Target, a DUF3592 domain-containing protein from Hymenobacteraceae (possibly one domain of it): MKKRYLFKIAGIEFTTYRLIMTVFFSAVTIWGVKNYLYKEKAFEDSGETTGTVTYLQNSKGVRVSLYPYIRYEYQVYGQKFKGSQKSEEELNPKIGDCIKITYSITDPNVSKINFSAGIVKCE

Starting nanobody (VHH): QVQLQESGGGLVQAGGSLRLSCAASGTSFIIVNMGWYRQAPGKERELVASITRAGSTNYADSVKGRFTISRDNAKNTVYLQMNSLKPEDTAVYYCAVIVLYRSPDRKVEEYWGQGTQVTVSS

Structure prediction before any mutation:
Amino acid sequence: MKKRYLFKIAGIEFTTYRLIMTVFFSAVTIWGVKNYLYKEKAFEDSGETTGTVTYLQNSKGVRVSLYPYIRYEYQVYGQKFKGSQKSEEELNPKIGDCIKITYSITDPNVSKINFSAGIVKCE
Amino acid sequence: QVQLQESGGGLVQAGGSLRLSCAASGTSFIIVNMGWYRQAPGKERELVASITRAGSTNYADSVKGRFTISRDNAKNTVYLQMNSLKPEDTAVYYCAVIVLYRSPDRKVEEYWGQGTQVTVSS
């Protein structure tokens, strides 16, 4: 196999690789910024509801993760919505537990857990 | 306040199609959910279909695959395309909207149309 000197000396394939990775990471960064800005705007008008924990991604004990991913469901406008969030605090929920959910009034697909409310009574 | 103008109802034979429209008019609100409910004589009002501002849809099981809800945010209008109509679809169809007022107090309110008759003959 011959490296193309005009494609960038000793790094021809590294230059190609670096270019591909740069485009990829730039696209991921742009997507992340757009997603962040959309969520910030969506939370300008928020509501609260009670959601139910449907899944916990921490089955391997303490050393796997201290802050597991929590998946939950909630209802807005008579429609079910789902969310997933890595726990930021010690909530210690079980599947079937109820939690307070903050959701966007204009786009209820955007939501977050109200960790300060803890586990709440199911309604 | 919000006023709703419904149209598109009427009499149609089984297997036929109708398109319902509901236009919301007024100022100083954002429509966050729009939908259609129906009520047959002697029965309770039931959801037919709804759509959020972001485009999420909800359909009653009895109409899935036959009815399609859509909205035009620029016109504040919701549409219900009803295909493959059956006699059991006969009912008064009501448009309903949920609005957000941002000022002076942030407020979420629900408004209903007067209803339009849909009759499906055998």

The site consists mostly of target loops. The nanobody's CDR1 rests on target Tyr77, Ile105 and Thr106, and CDR2 meets target Gln79, Asp107 and Asn109. CDR3 also covers target Tyr77 and Ile105, and reaches target Glu44 and Asp45.

All structures and effects on binding here are computed estimates, presumably reasonable but never measured. Numbering runs sequentially along each chain. Each step mutates the working design, the best nanobody so far, and is compared with it.

## Step 1

What follows from changing valine 32 to leucine, arginine 53 to glutamine and arginine 102 to lysine?

Prediction: Much worse binding. Binder Val32 sits against target Tyr77, Ile105 and Thr106, Arg53 grazes target Thr106, and Arg102 forms a salt bridge with target Asp45. The variant cannot be placed reliably, so crowding by the larger leucine is only one possible cause.

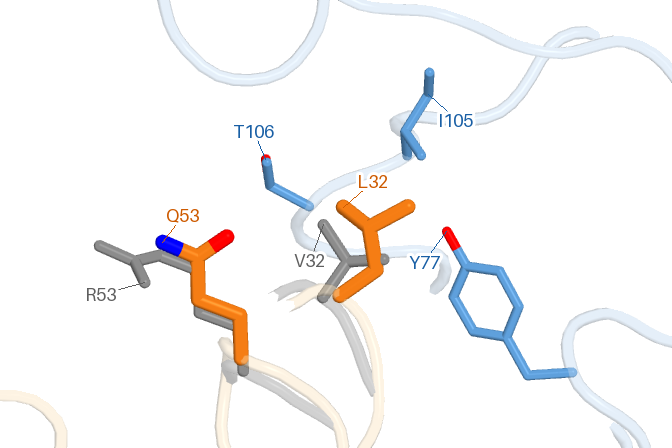
Valine 32 to leucine and arginine 53 to glutamine, old side chains gray and new orange, with target Tyr77, Ile105 and Thr106 in blue. Here and below, any dashes link polar atoms that lie close in one sampled model; the text counts only contacts that most of the models share.

## Step 2

How about arginine 53 to leucine with valine 108 to leucine?

Prediction: This pair should bind better, and both mutations are kept. In CDR2, Leu53 settles against target Thr106, which arginine only grazed, plausibly because leucine suits threonine's methyl group. Binder position 108 just brushes target Ile105 before and after.

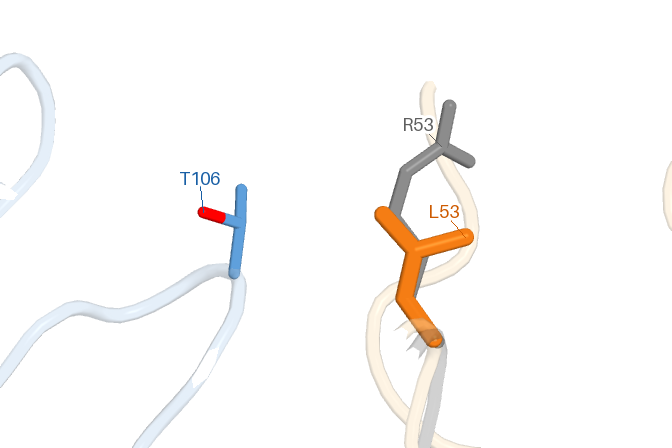
Arginine 53 to leucine, beside target Thr106.

## Step 3

What comes of asparagine 33 to threonine and isoleucine 98 to arginine?

Prediction: The variant binds far worse in the model and finds no dependable placement. Both original residues lie against target Tyr77, whose ring may be poorly served when a charge replaces the nonpolar isoleucine.

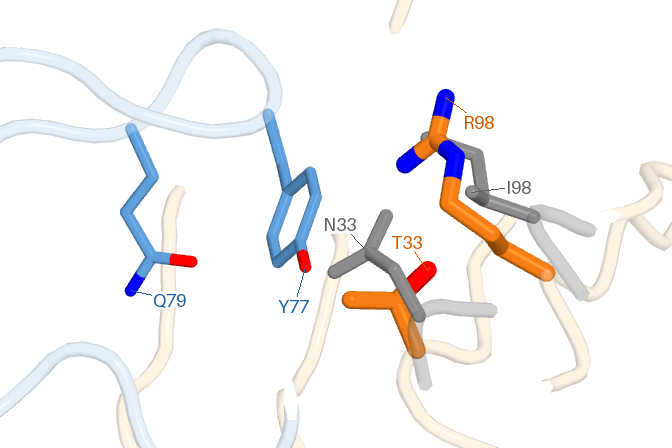
Asparagine 33 to threonine and isoleucine 98 to arginine, with target Tyr77 and Gln79.

## Step 4

And asparagine 33 to serine with leucine 100 to glutamine?

Prediction: Much worse binding is expected. Binder Asn33 contacts target Tyr77, and Leu100 leans on target Asp45. A shorter serine and a more polar glutamine could loosen that packing, but the variant's placement is too uncertain to tell.

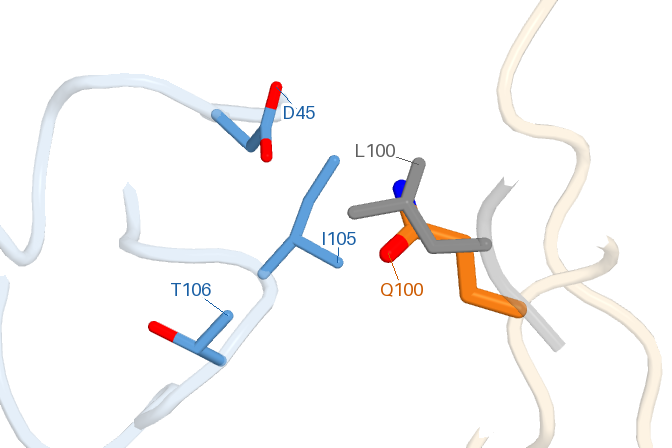
Leucine 100 to glutamine, near target Asp45, Ile105 and Thr106.

## Step 5

What happens on changing arginine 102 to tryptophan and arginine 106 to serine?

Prediction: Modelled binding is far worse, with no trustworthy arrangement of the complex. Both CDR3 arginines form salt bridges with target Asp45. Neither replacement is charged, so losing that attraction is the likely cost.

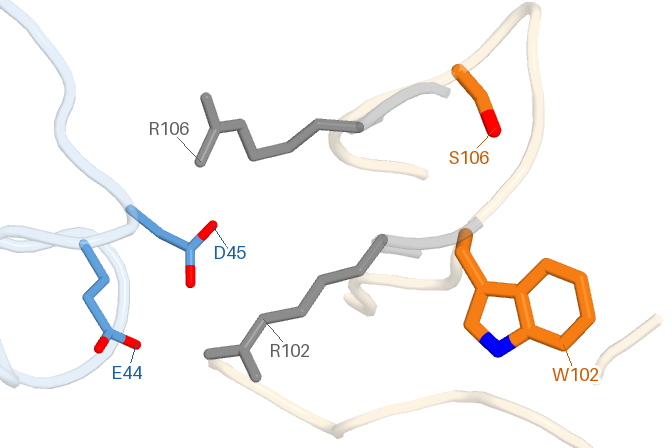
Arginine 106 to serine and arginine 102 to tryptophan, laid onto the earlier design's pose, with target Glu44 and Asp45.

## Step 6

How do leucine 53 to arginine, serine 56 to asparagine and arginine 102 to leucine fare?

Prediction: The trio is expected to bind much worse, and its position is unresolved. It replaces Leu53 on target Thr106, Ser56 with its hydrogen bond to target Asn109, and Arg102, whose salt bridge to target Asp45 leucine cannot make. Their separate costs are unknown.

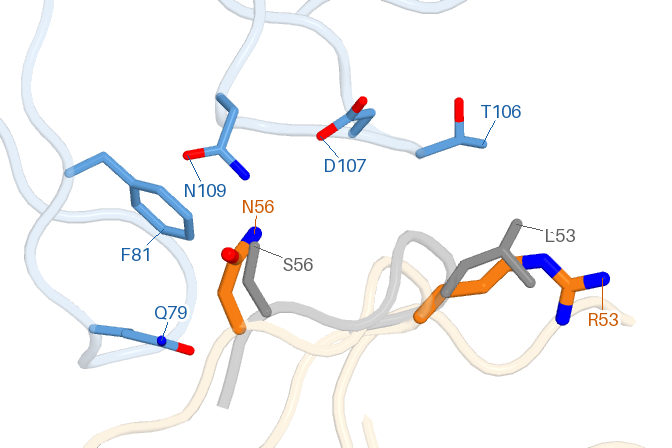
Serine 56 to asparagine and leucine 53 to arginine, with target Gln79, Thr106 and Asn109.

## Step 7

What about threonine 57 to leucine and leucine 108 to tyrosine?

Prediction: Far worse binding, with no reliable placement. Binder Thr57 makes a backbone hydrogen bond to target Gln79, while Leu108 hardly reaches target Ile105. Both replacements are bulkier, but these contacts do not explain so large a loss.

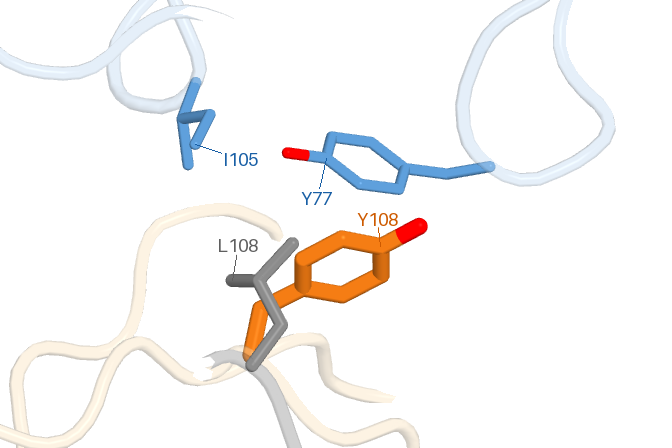
Leucine 108 to tyrosine, near target Tyr77 and Ile105.

## Step 8

What is the effect of threonine 52 to tryptophan with leucine 53 to arginine?

Prediction: Binding stays about the same, so the working design stands. Binder Thr52 only skims the target, whereas Trp52 packs against target Val76, Phe81 and Pro108 and hydrogen-bonds to target Gln79. However, Arg53 merely grazes target Thr106, and binder Val32 and Asn33 lose their packing with target Tyr77. Gains and losses appear to cancel.

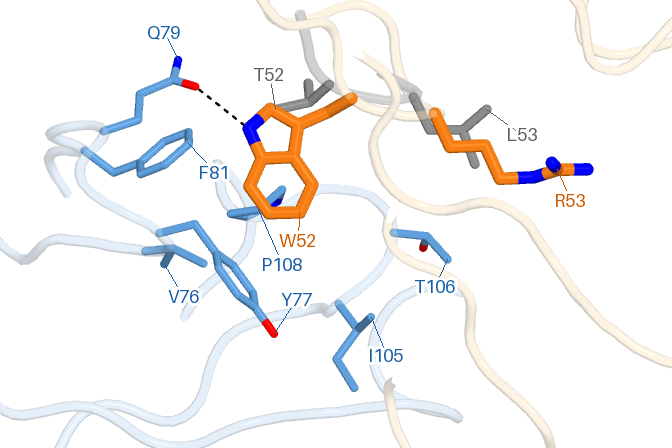
Threonine 52 to tryptophan and leucine 53 to arginine, with target Val76, Tyr77, Gln79, Phe81, Thr106 and Pro108.

## Step 9

Where do threonine 57 to serine and isoleucine 98 to phenylalanine lead?

Prediction: To worse binding. Binder Ser57 loses the backbone hydrogen bond to target Gln79. Binder Phe98 still meets target Tyr77, and binder Leu108 joins it there, but this packing apparently does not compensate.

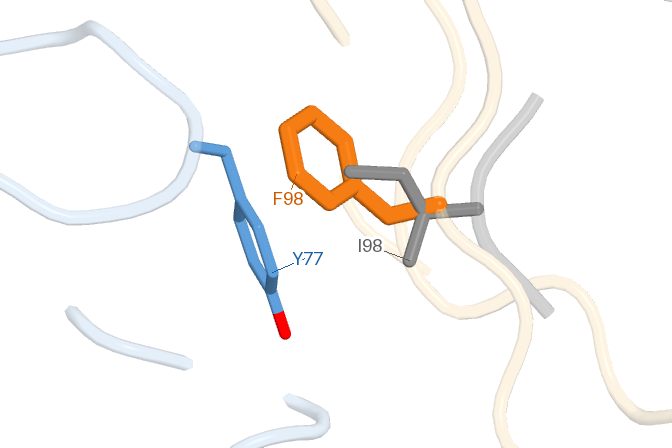
Isoleucine 98 to phenylalanine, beside target Tyr77.

## Step 10

What results from threonine 52 to isoleucine and glutamate 110 to serine?

Prediction: Better binding is expected, and both mutations enter the working design. Binder Ile52 rests on target Phe81, which threonine scarcely reached. Position 110 has no lasting target contact either way, so nonpolar packing against the ring is the likelier cause, though it is not tested alone.

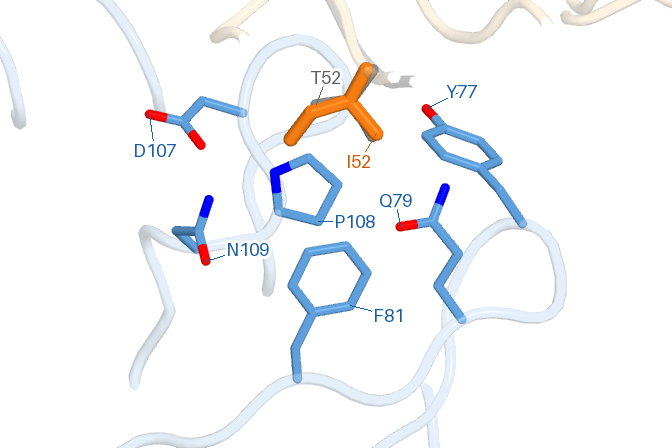
Threonine 52 to isoleucine, among target Tyr77, Gln79, Phe81 and Pro108.

## Step 11

How about asparagine 33 to isoleucine with isoleucine 52 to histidine?

Prediction: This variant should bind much worse, and it has no convincing placement. Binder Asn33 adjoins target Tyr77, and Ile52 adjoins target Phe81. Branching at 33 or a polar ring at 52 may fit these aromatic neighbors badly.

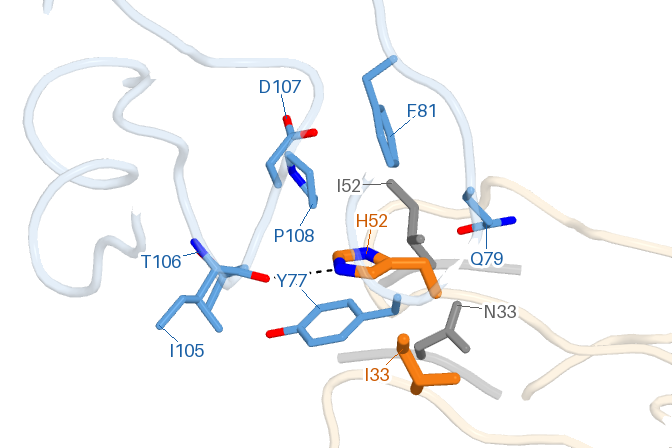
Isoleucine 52 to histidine and asparagine 33 to isoleucine, with target Tyr77, Gln79 and Phe81.

## Step 12

What do asparagine 33 to leucine, serine 56 to glycine and leucine 108 to valine bring?

Prediction: Computed binding is worse. Binder Leu33 keeps contact with target Tyr77, and Val108 with target Ile105, where leucine by now packs. Glycine loses serine's hydrogen bond to target Asn109 and may also make CDR2 floppier.

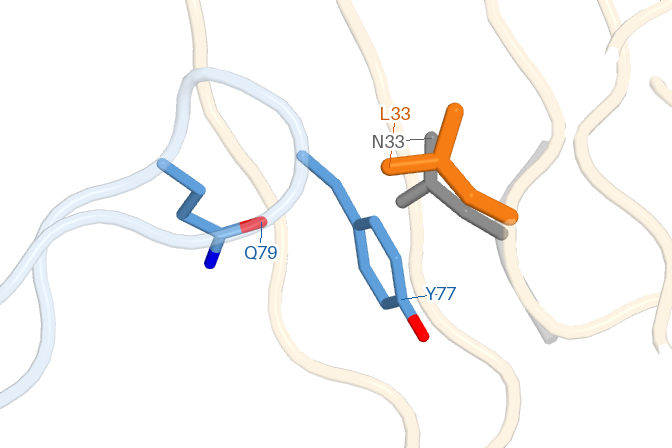
Asparagine 33 to leucine, near target Tyr77 and Gln79.

## Step 13

What happens with serine 50 to asparagine, serine 56 to asparagine and asparagine 58 to leucine?

Prediction: The variant is expected to bind better and becomes the working design. Where Ser50 only brushed target Gln79, Asn50 packs against it and hydrogen-bonds to both it and the backbone of target Tyr77. Binder Asn56 keeps the bond to target Asn109 and adds a backbone bond to target Gln79, against which Leu58 still packs. The longer amides plausibly reach where serines cannot.

Elsewhere, binder Ile52 gains packing with target Tyr77 and Pro108, and Arg106 moves its hydrogen bond from the backbone of target Ser46 to that of Glu44.

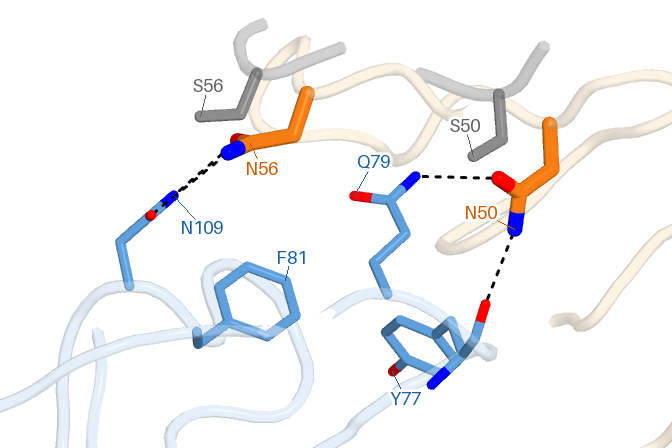
Serine 56 to asparagine and serine 50 to asparagine, with target Tyr77, Gln79, Phe81 and Asn109.

## Step 14

How do alanine 54 to leucine, leucine 58 to glutamine and isoleucine 98 to tryptophan fare?

Prediction: Much worse binding. Binder Leu54 stays on target Asp107, and Gln58 stays on target Gln79 while adding a hydrogen bond to the backbone of target Gly78. But Trp98 leaves target Tyr77, Ile52 loses target Pro108, Asn56 its bond to target Asn109, and Leu100 its packing with target Ile105. The added bulk may shift the interface.

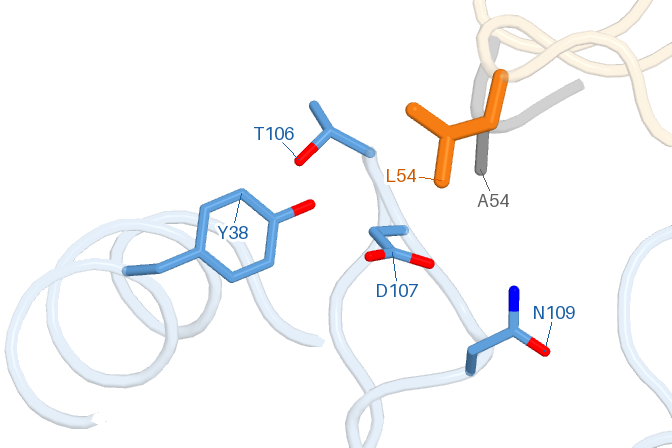
Alanine 54 to leucine, with target Tyr38, Thr106, Asp107 and Asn109.

## Step 15

What comes of asparagine 50 to glutamate and leucine 53 to phenylalanine?

Prediction: The pair binds far worse in the model. Binder Glu50 loses the hydrogen bonds to target Tyr77 and Gln79, probably because a carboxylate cannot donate them as an amide can. Binder Phe53 still rests on target Thr106, while Leu100 slips off target Ile105.

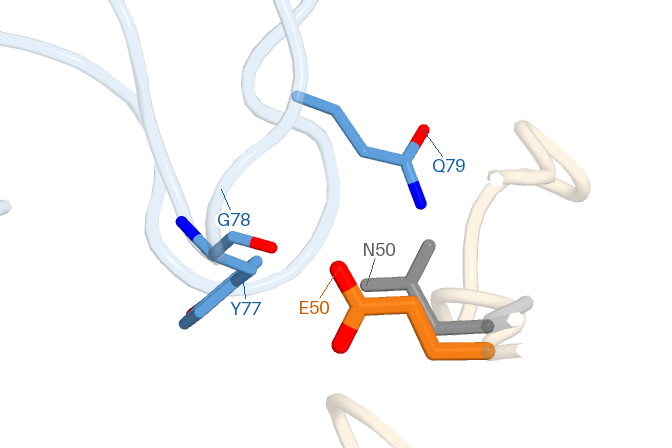
Asparagine 50 to glutamate, near target Tyr77, Gly78 and Gln79.

## What does this target want?

The best design comes from step 13 and is predicted to bind far better than the start, with a confidently modelled interface. It carries Asn50, Ile52, Leu53, Asn56, Leu58, Leu108 and Ser110.

Its sequence: QVQLQESGGGLVQAGGSLRLSCAASGTSFIIVNMGWYRQAPGKERELVANIILAGNTLYADSVKGRFTISRDNAKNTVYLQMNSLKPEDTAVYYCAVIVLYRSPDRKLESYWGQGTQVTVSS

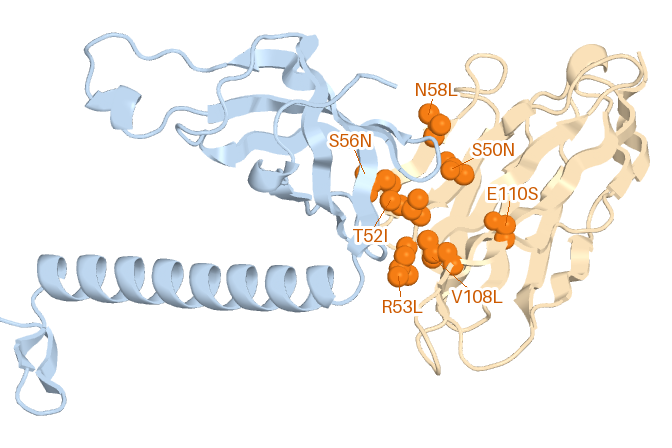
The whole final complex, target pale blue and binder pale orange, with side chains that differ from the start as orange spheres.

The predictions favor aliphatic side chains of modest size around the target's rings and nearby loop: Val32 and Ile98 on target Tyr77, Ile52 among target Tyr77, Phe81 and Pro108, Leu53 on target Thr106, and Leu100 and Leu108 on target Ile105. Around target Gln79 they favor neutral hydrogen bonding from binder Asn50 and Asn56, with Leu58 alongside. At target Asp45 they favor keeping both binder Arg102 and Arg106.

They disfavor variants that remove those arginines, replace binder Asn33 or Thr57, enlarge Ile98 or put an acid at position 50. Each of these changes came with other mutations, so its individual cost remains an inference.